# Changing a nanobody against a NIL domain-containing protein

The target is a NIL domain-containing protein from Lactobacillales.

Target sequence: ALVHNLKDNEVFARLSYVGYTTDEPLIAGLFRDFNVTANILYGNIEILQETPVGSLLVILSGESAQLKAALGTLRDHHVTVELIKGGQSL

Starting nanobody, numbered sequentially along the chain: QVQLVESGGGLVQAGDSLRLSCAASGRTSSILVMGWFRQAPGKERERVASIFWSDGDTDYADSVKGRFTISRDNAKRTLYLQMNTLKPEDTAVYYCAAYTRDGGDYWGQGTQVTVSS

Here is the predicted structure of the unmutated complex.
């Protein structure tokens, strides 16, 4: 599986949407702003009373400093990030 | 739905060993990956170790490599964390987590590990 063979610039993580988010597309913004791509492998996101709720299992790819910055941005927008495999320096 | 219950925490001295267990029940057939996370007072929860259920592939945080071993017993639906050469900085609440193929995540209540110097 993809997670079994992670490249050095990849991390397998859970992104959890809890509460309020902005109108901007956070995942698409990772590529635009940090050259970080997200490959969504598993997940579910539901809209409850106009608020996204759910979680995604993703592989994030990018340069280490840009990955760290991207993760910070996600956390600033109330996305919980948990690193499951790889990403030892983040 | 999956229920997780941790056990095995306690107070030990630096250099000691401790074994944590996490019993899984409910709809466990959908589990993709399980792991141990920990949270010390005033700090964010951090990954300790993970194991993929199908093939046993493991991953460890750098801070625990060589000292901690994650393992599973499929018949008992139980996850283990063998913690050797414990240090005061390992003091934390340790949580068992399971991630399922439908994107669900399940967590136990946590078990306290305290390592005195």

All structures and binding outcomes here are computed by a model, not measured.

## 1. Tyr99→Arg

Upon Tyr99→Arg in CDR3, the complex is predicted to form less readily than with the starting nanobody, which remains the template. Tyr99 lies against target Arg14, Leu57 and Ile84 and hydrogen-bonds to target Glu82. The mutant has no reliable pose, perhaps because it loses the ring and brings a positive charge near the target's arginine.

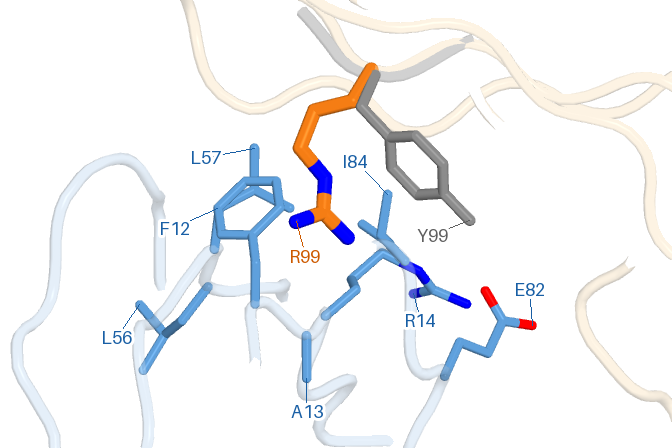
Tyr99→Arg overlaid on the template's pose, with the old side chain gray, the new one orange, and target residues including Arg14, Glu82 and Ile84 blue. The close-ups each come from a single predicted structure, whose polar contacts are dashed; the text follows the consensus of the predictions, so the two can differ.

## 2. Leu32→Thr

With Leu32→Thr in place in CDR1, predicted binding falls. Leucine rests against target Tyr42, whereas the mutant cannot be placed with confidence. Threonine may be too short and polar to cover that ring.

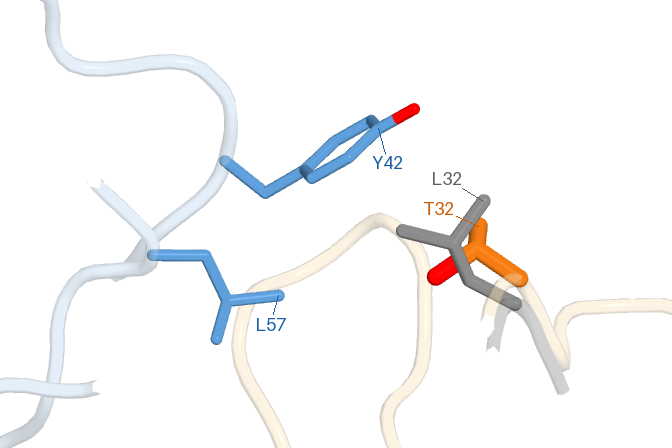
Leu32→Thr with target Tyr42 and Leu57.

## 3. Gly103→Glu

For Gly103→Glu in CDR3, the computed effect on binding is about nil. Glycine's backbone hydrogen bond to target Ser55 gives way to a glancing contact with target Tyr42. Binder Val33 and Tyr99 now reach target Phe12, while binder Leu32, Phe52 and Asp55 lose contacts. These shifts may cancel out, and the template keeps glycine.

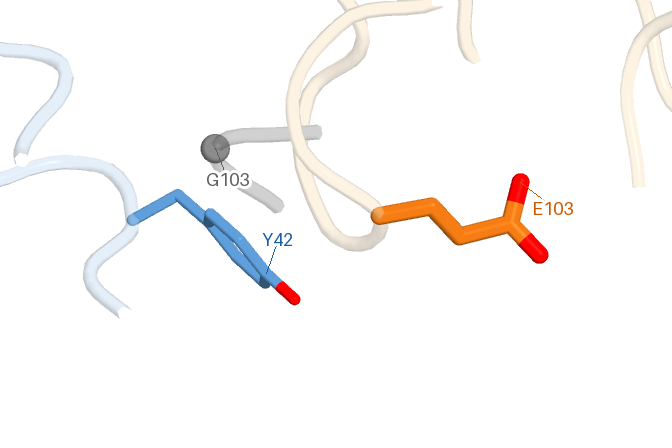
Gly103→Glu near target Tyr42, with the template overlaid on the new pose.

## 4. Gly104→Ser

The Gly104→Ser mutant is predicted to bind far more strongly and becomes the template. This CDR3 glycine has no steady target contact, and serine only grazes target Arg14 and Ser55.

More happens elsewhere. The backbone of binder Arg101 gains a hydrogen bond to that of target Gly43, the backbone of binder Gly103 bonds to target Arg14, and binder Val33 meets target Ile84. A salt bridge between binder Arg45 and target Glu82 is lost. Serine is less flexible than glycine, so it may help by steadying the loop against the target's strands.

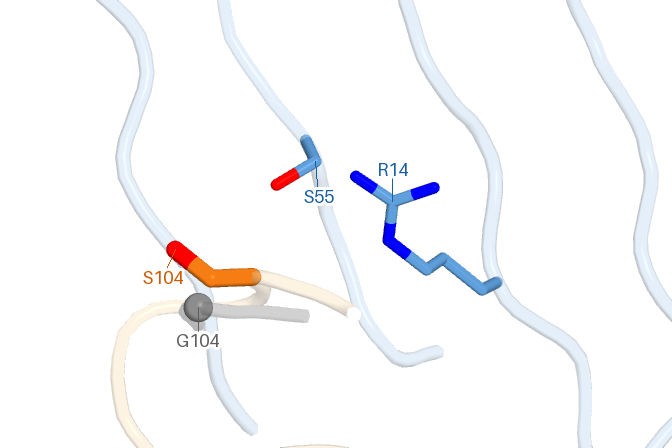
Gly104→Ser with target Arg14 and Ser55.

## 5. Tyr99→Ala

Upon Tyr99→Ala, the modelled complex forms far less readily. In the template, tyrosine contacts target Arg14 and Ile84 and hydrogen-bonds to target Glu82; with alanine, no dependable pose emerges. Since arginine also falls short, the ring and its hydroxyl likely offer something that neither a methyl group nor a long charged chain supplies.

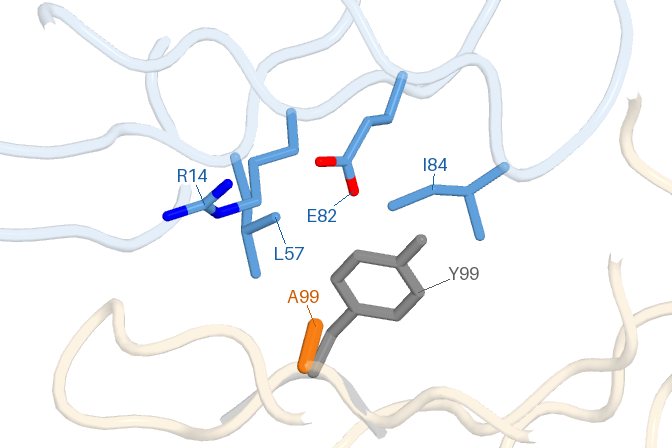
Tyr99→Ala on the template's pose, with target Arg14, Leu57, Glu82 and Ile84.

## 6. Gly103→Leu

With Gly103→Leu in place, predicted binding falls sharply. The glycine backbone hydrogen-bonds to target Arg14 and Ser55, and the mutant's placement is uncertain. Glutamate is tolerated here in the starting nanobody, so the loop may have less room for a side chain once it carries Ser104.

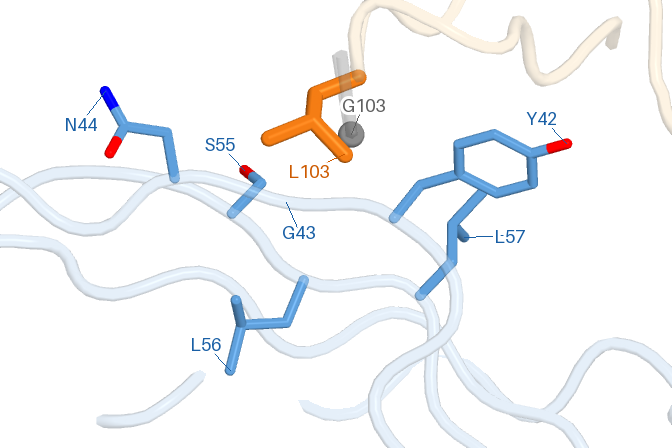
Gly103→Leu with target Tyr42 to Asn44 and Ser55 to Leu57.

## 7. Asp55→Leu

For Asp55→Leu in CDR2, the computed result is a large decrease in binding. Aspartate hydrogen-bonds to His4 in a target helix. Leucine's side chain cannot make that bond, which may be why the mutant finds no convincing pose.

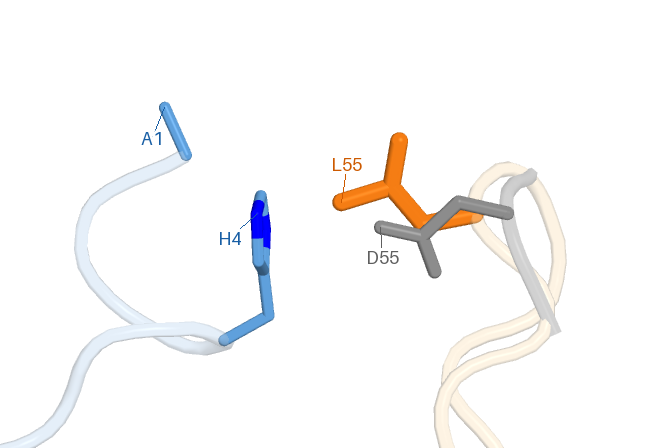
Asp55→Leu on the template's pose, with target Ala1 and His4.

## 8. Asp105→Gln

The Asp105→Gln mutant is expected to bind less strongly. This CDR3 aspartate forms a salt bridge with target Arg14 but sits near the like charge of target Glu82. Glutamine still touches the arginine and trades the bridge for a hydrogen bond to the glutamate. Meanwhile, binder Tyr99 loses its own bond to that glutamate, and binder Gly103 its bond to target Ser55. The new contact may thus come at its neighbours' expense.

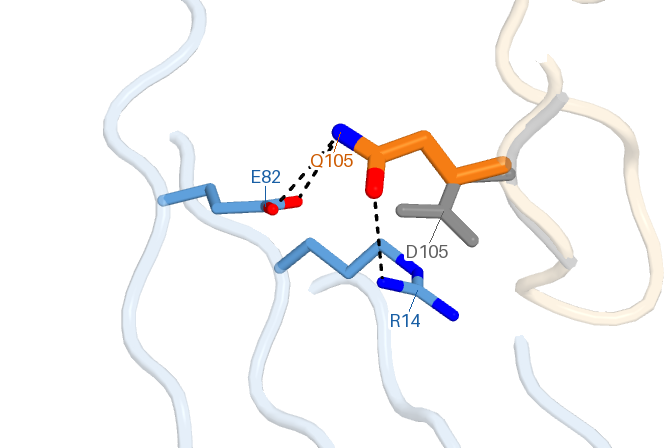
Asp105→Gln with target Arg14 and Glu82.

## 9. Ser50→Arg

Upon Ser50→Arg in CDR2, the complex is predicted to form far less readily. Serine fits against target Ile84 and hydrogen-bonds to its backbone. The mutant lacks a trustworthy pose, plausibly because arginine is too large for a site so close to the target's strand.

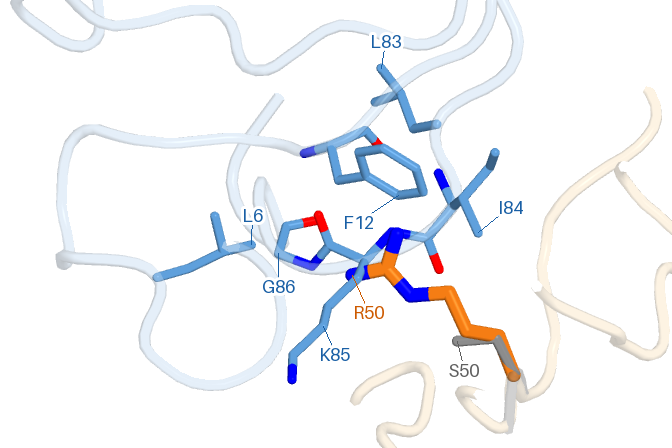
Ser50→Arg on the template's pose, with target residues including Phe12, Ile84 and Lys85.

## 10. Ser50→Gly

With Ser50→Gly in place, predicted binding stays about level. The nanobody adopts a different pose, however, in which position 50 leaves target Ile84 and just brushes target Tyr42. The result therefore does not show that serine is dispensable in the original pose, and the template retains it.

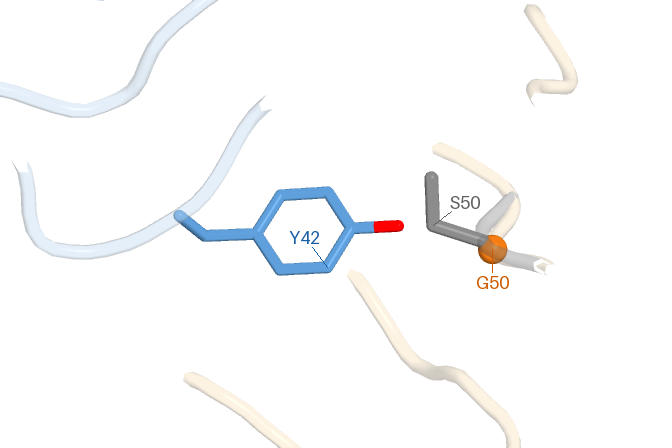
Ser50→Gly near target Tyr42, with the template overlaid on the new pose.

## 11. Arg101→Tyr

For Arg101→Tyr in CDR3, the computed result is an increase in binding, and the change joins Ser104 in the template. Both residues lie against target Tyr42 and make a backbone-to-backbone hydrogen bond with target Gly43. Two hydrogen bonds disappear, from binder Arg47 to target Gln88 and from binder Gly103 to target Ser55. The contacts alone do not explain the gain, though an aromatic ring may suit the target's tyrosine better than a flexible, charged chain does.

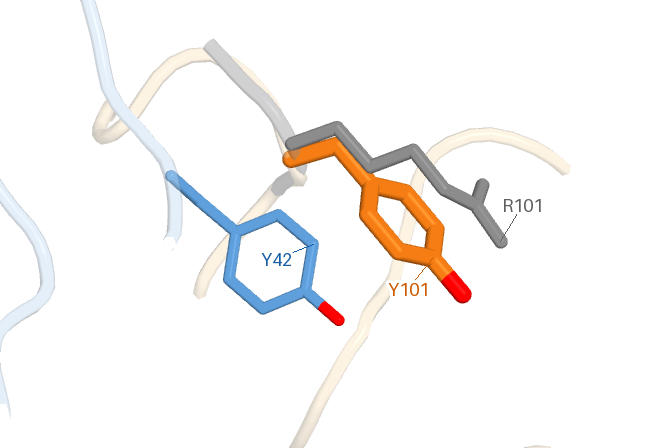
Arg101→Tyr with target Tyr42.

## 12. Asp105→Glu

The Asp105→Glu mutant is predicted to bind less strongly. Glutamate keeps the salt bridge with target Arg14 and stays near target Glu82, while binder Arg47 adds contacts with target Leu83. No lost contact accounts for the decline. Glutamate and glutamine are both one carbon longer than aspartate, which suggests that length is the problem.

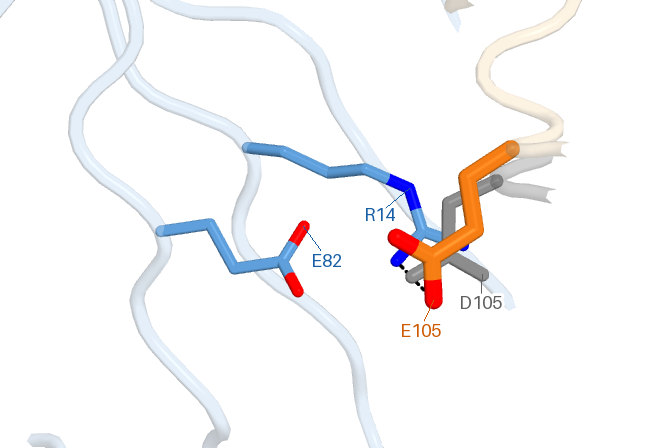
Asp105→Glu with target Arg14 and Glu82.

## 13. Asp105→Val

Upon Asp105→Val, the modelled complex forms about as readily, and the template keeps aspartate. Valine leans on target Arg14 without a salt bridge, and binder Arg47 gains contact with target Leu83. Relief from repulsion by target Glu82 may offset the missing bridge. Across these substitutions, compactness seems to matter more than charge.

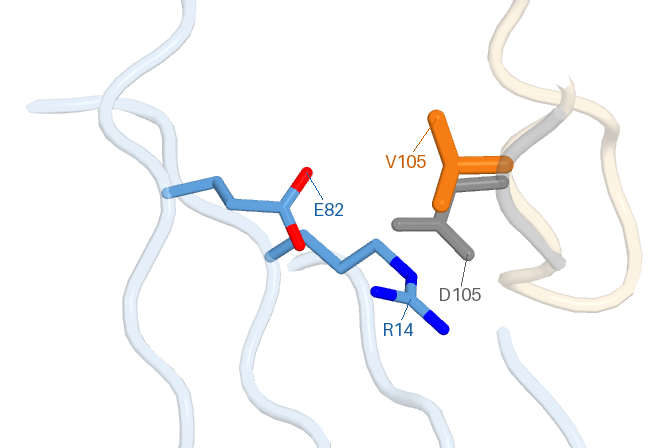
Asp105→Val with target Arg14 and Glu82.

## 14. Tyr101→Gly

With Tyr101→Gly in place, predicted binding falls. The backbone bond to target Gly43 survives, and binder Gly103 regains its bond to target Ser55, but position 101 no longer covers target Tyr42. This supports the idea that the side chain contributes beyond the backbone pairing.

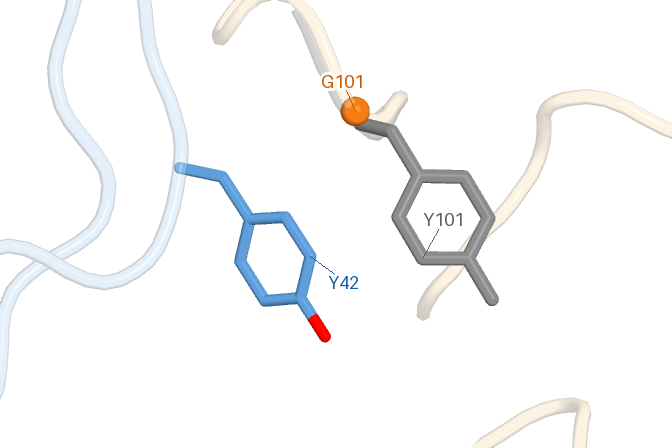
Tyr101→Gly with target Tyr42.

## 15. Asp57→Glu

For Asp57→Glu in CDR2, the prediction is a large decrease in binding. Glutamate preserves the contact with target His4 and the salt bridge with target Lys85, and even adds a hydrogen bond to the histidine. Binder Arg47 regains its bond to target Gln88, while binder Ser50 loses its packing against target Ile84. The longer chain may shift CDR2, but the contacts do not explain so large a drop.

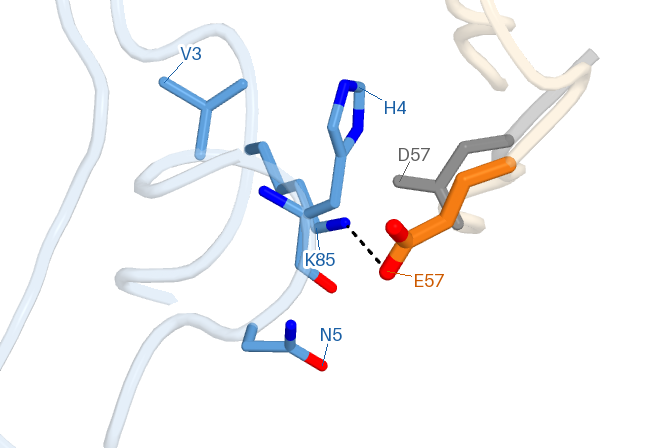
Asp57→Glu with target Val3, His4, Asn5 and Lys85.

## 16. Asp55→Asn

The Asp55→Asn mutant is expected to bind far less strongly. Aspartate touches and hydrogen-bonds to target His4, whereas the mutant cannot be positioned reliably. Asparagine is similar in size and still polar, yet it fares badly, as leucine does. The charged carboxylate is therefore probably what matters.

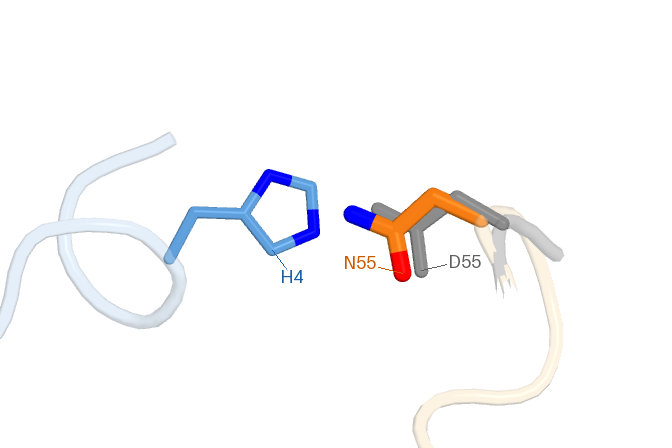
Asp55→Asn on the template's pose, with target His4.

## 17. Gly103→Gln

Upon Gly103→Gln, the complex is predicted to form far less readily. The glycine backbone bonds to target Arg14, and the mutant has no well-defined pose. Polar glutamine and nonpolar leucine both do poorly alongside binder Ser104, suggesting that this version of the loop needs glycine's small size or backbone freedom.

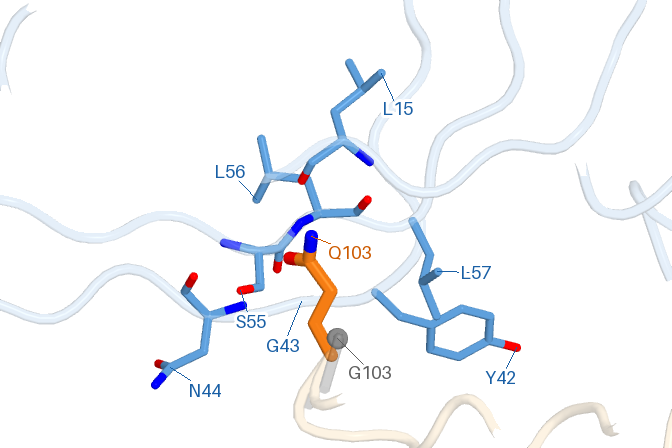
Gly103→Gln on the template's pose, with target residues including Tyr42, Asn44 and Ser55.

## What this target wants from a binder

The best design carries Gly104→Ser and Arg101→Tyr. It is predicted to bind far better than the starting nanobody, with moderate confidence in the modelled interface.

Final sequence: QVQLVESGGGLVQAGDSLRLSCAASGRTSSILVMGWFRQAPGKERERVASIFWSDGDTDYADSVKGRFTISRDNAKRTLYLQMNTLKPEDTAVYYCAAYTYDGSDYWGQGTQVTVSS

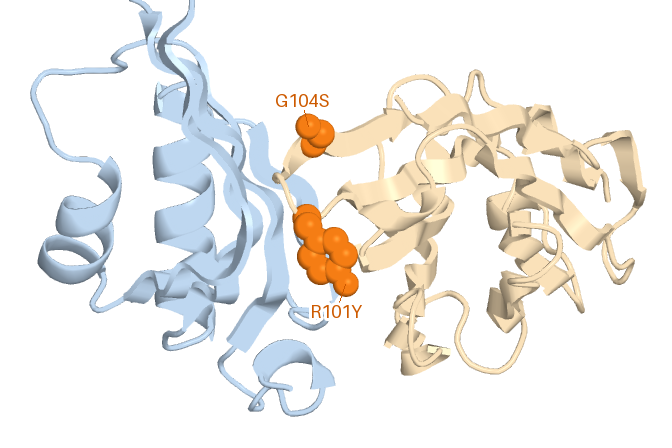
The final complex, with the target pale blue, the binder pale orange, and the side chains of binder Tyr101 and Ser104 as orange spheres.

In the binder's CDR3, the predictions favor tyrosine at 99 against target Arg14, Glu82 and Ile84, and tyrosine at 101 against target Tyr42. They favor serine at 104 together with glycine at 103, in a loop whose backbone bonds to target Arg14, Gly43 and Asn44. Binder position 105 does best with a compact side chain, aspartate or valine.

Elsewhere in the binder, they favor leucine at 32 by target Tyr42, a small residue at 50, and aspartates at 55 and 57 facing target His4 and Lys85. Binder Phe52 and Asp59 and framework residues Arg47, Tyr60 and Asp62 also contact the target's Ile84 to Gln88 stretch, though no mutant tests them.

The predictions disfavor removing either tyrosine ring, threonine at binder position 32, bulk at 50 or at 103 beside Ser104, loss of charge at 55, and longer side chains at 57 or 105. Even a conservative change that keeps a residue's contacts can lower predicted binding.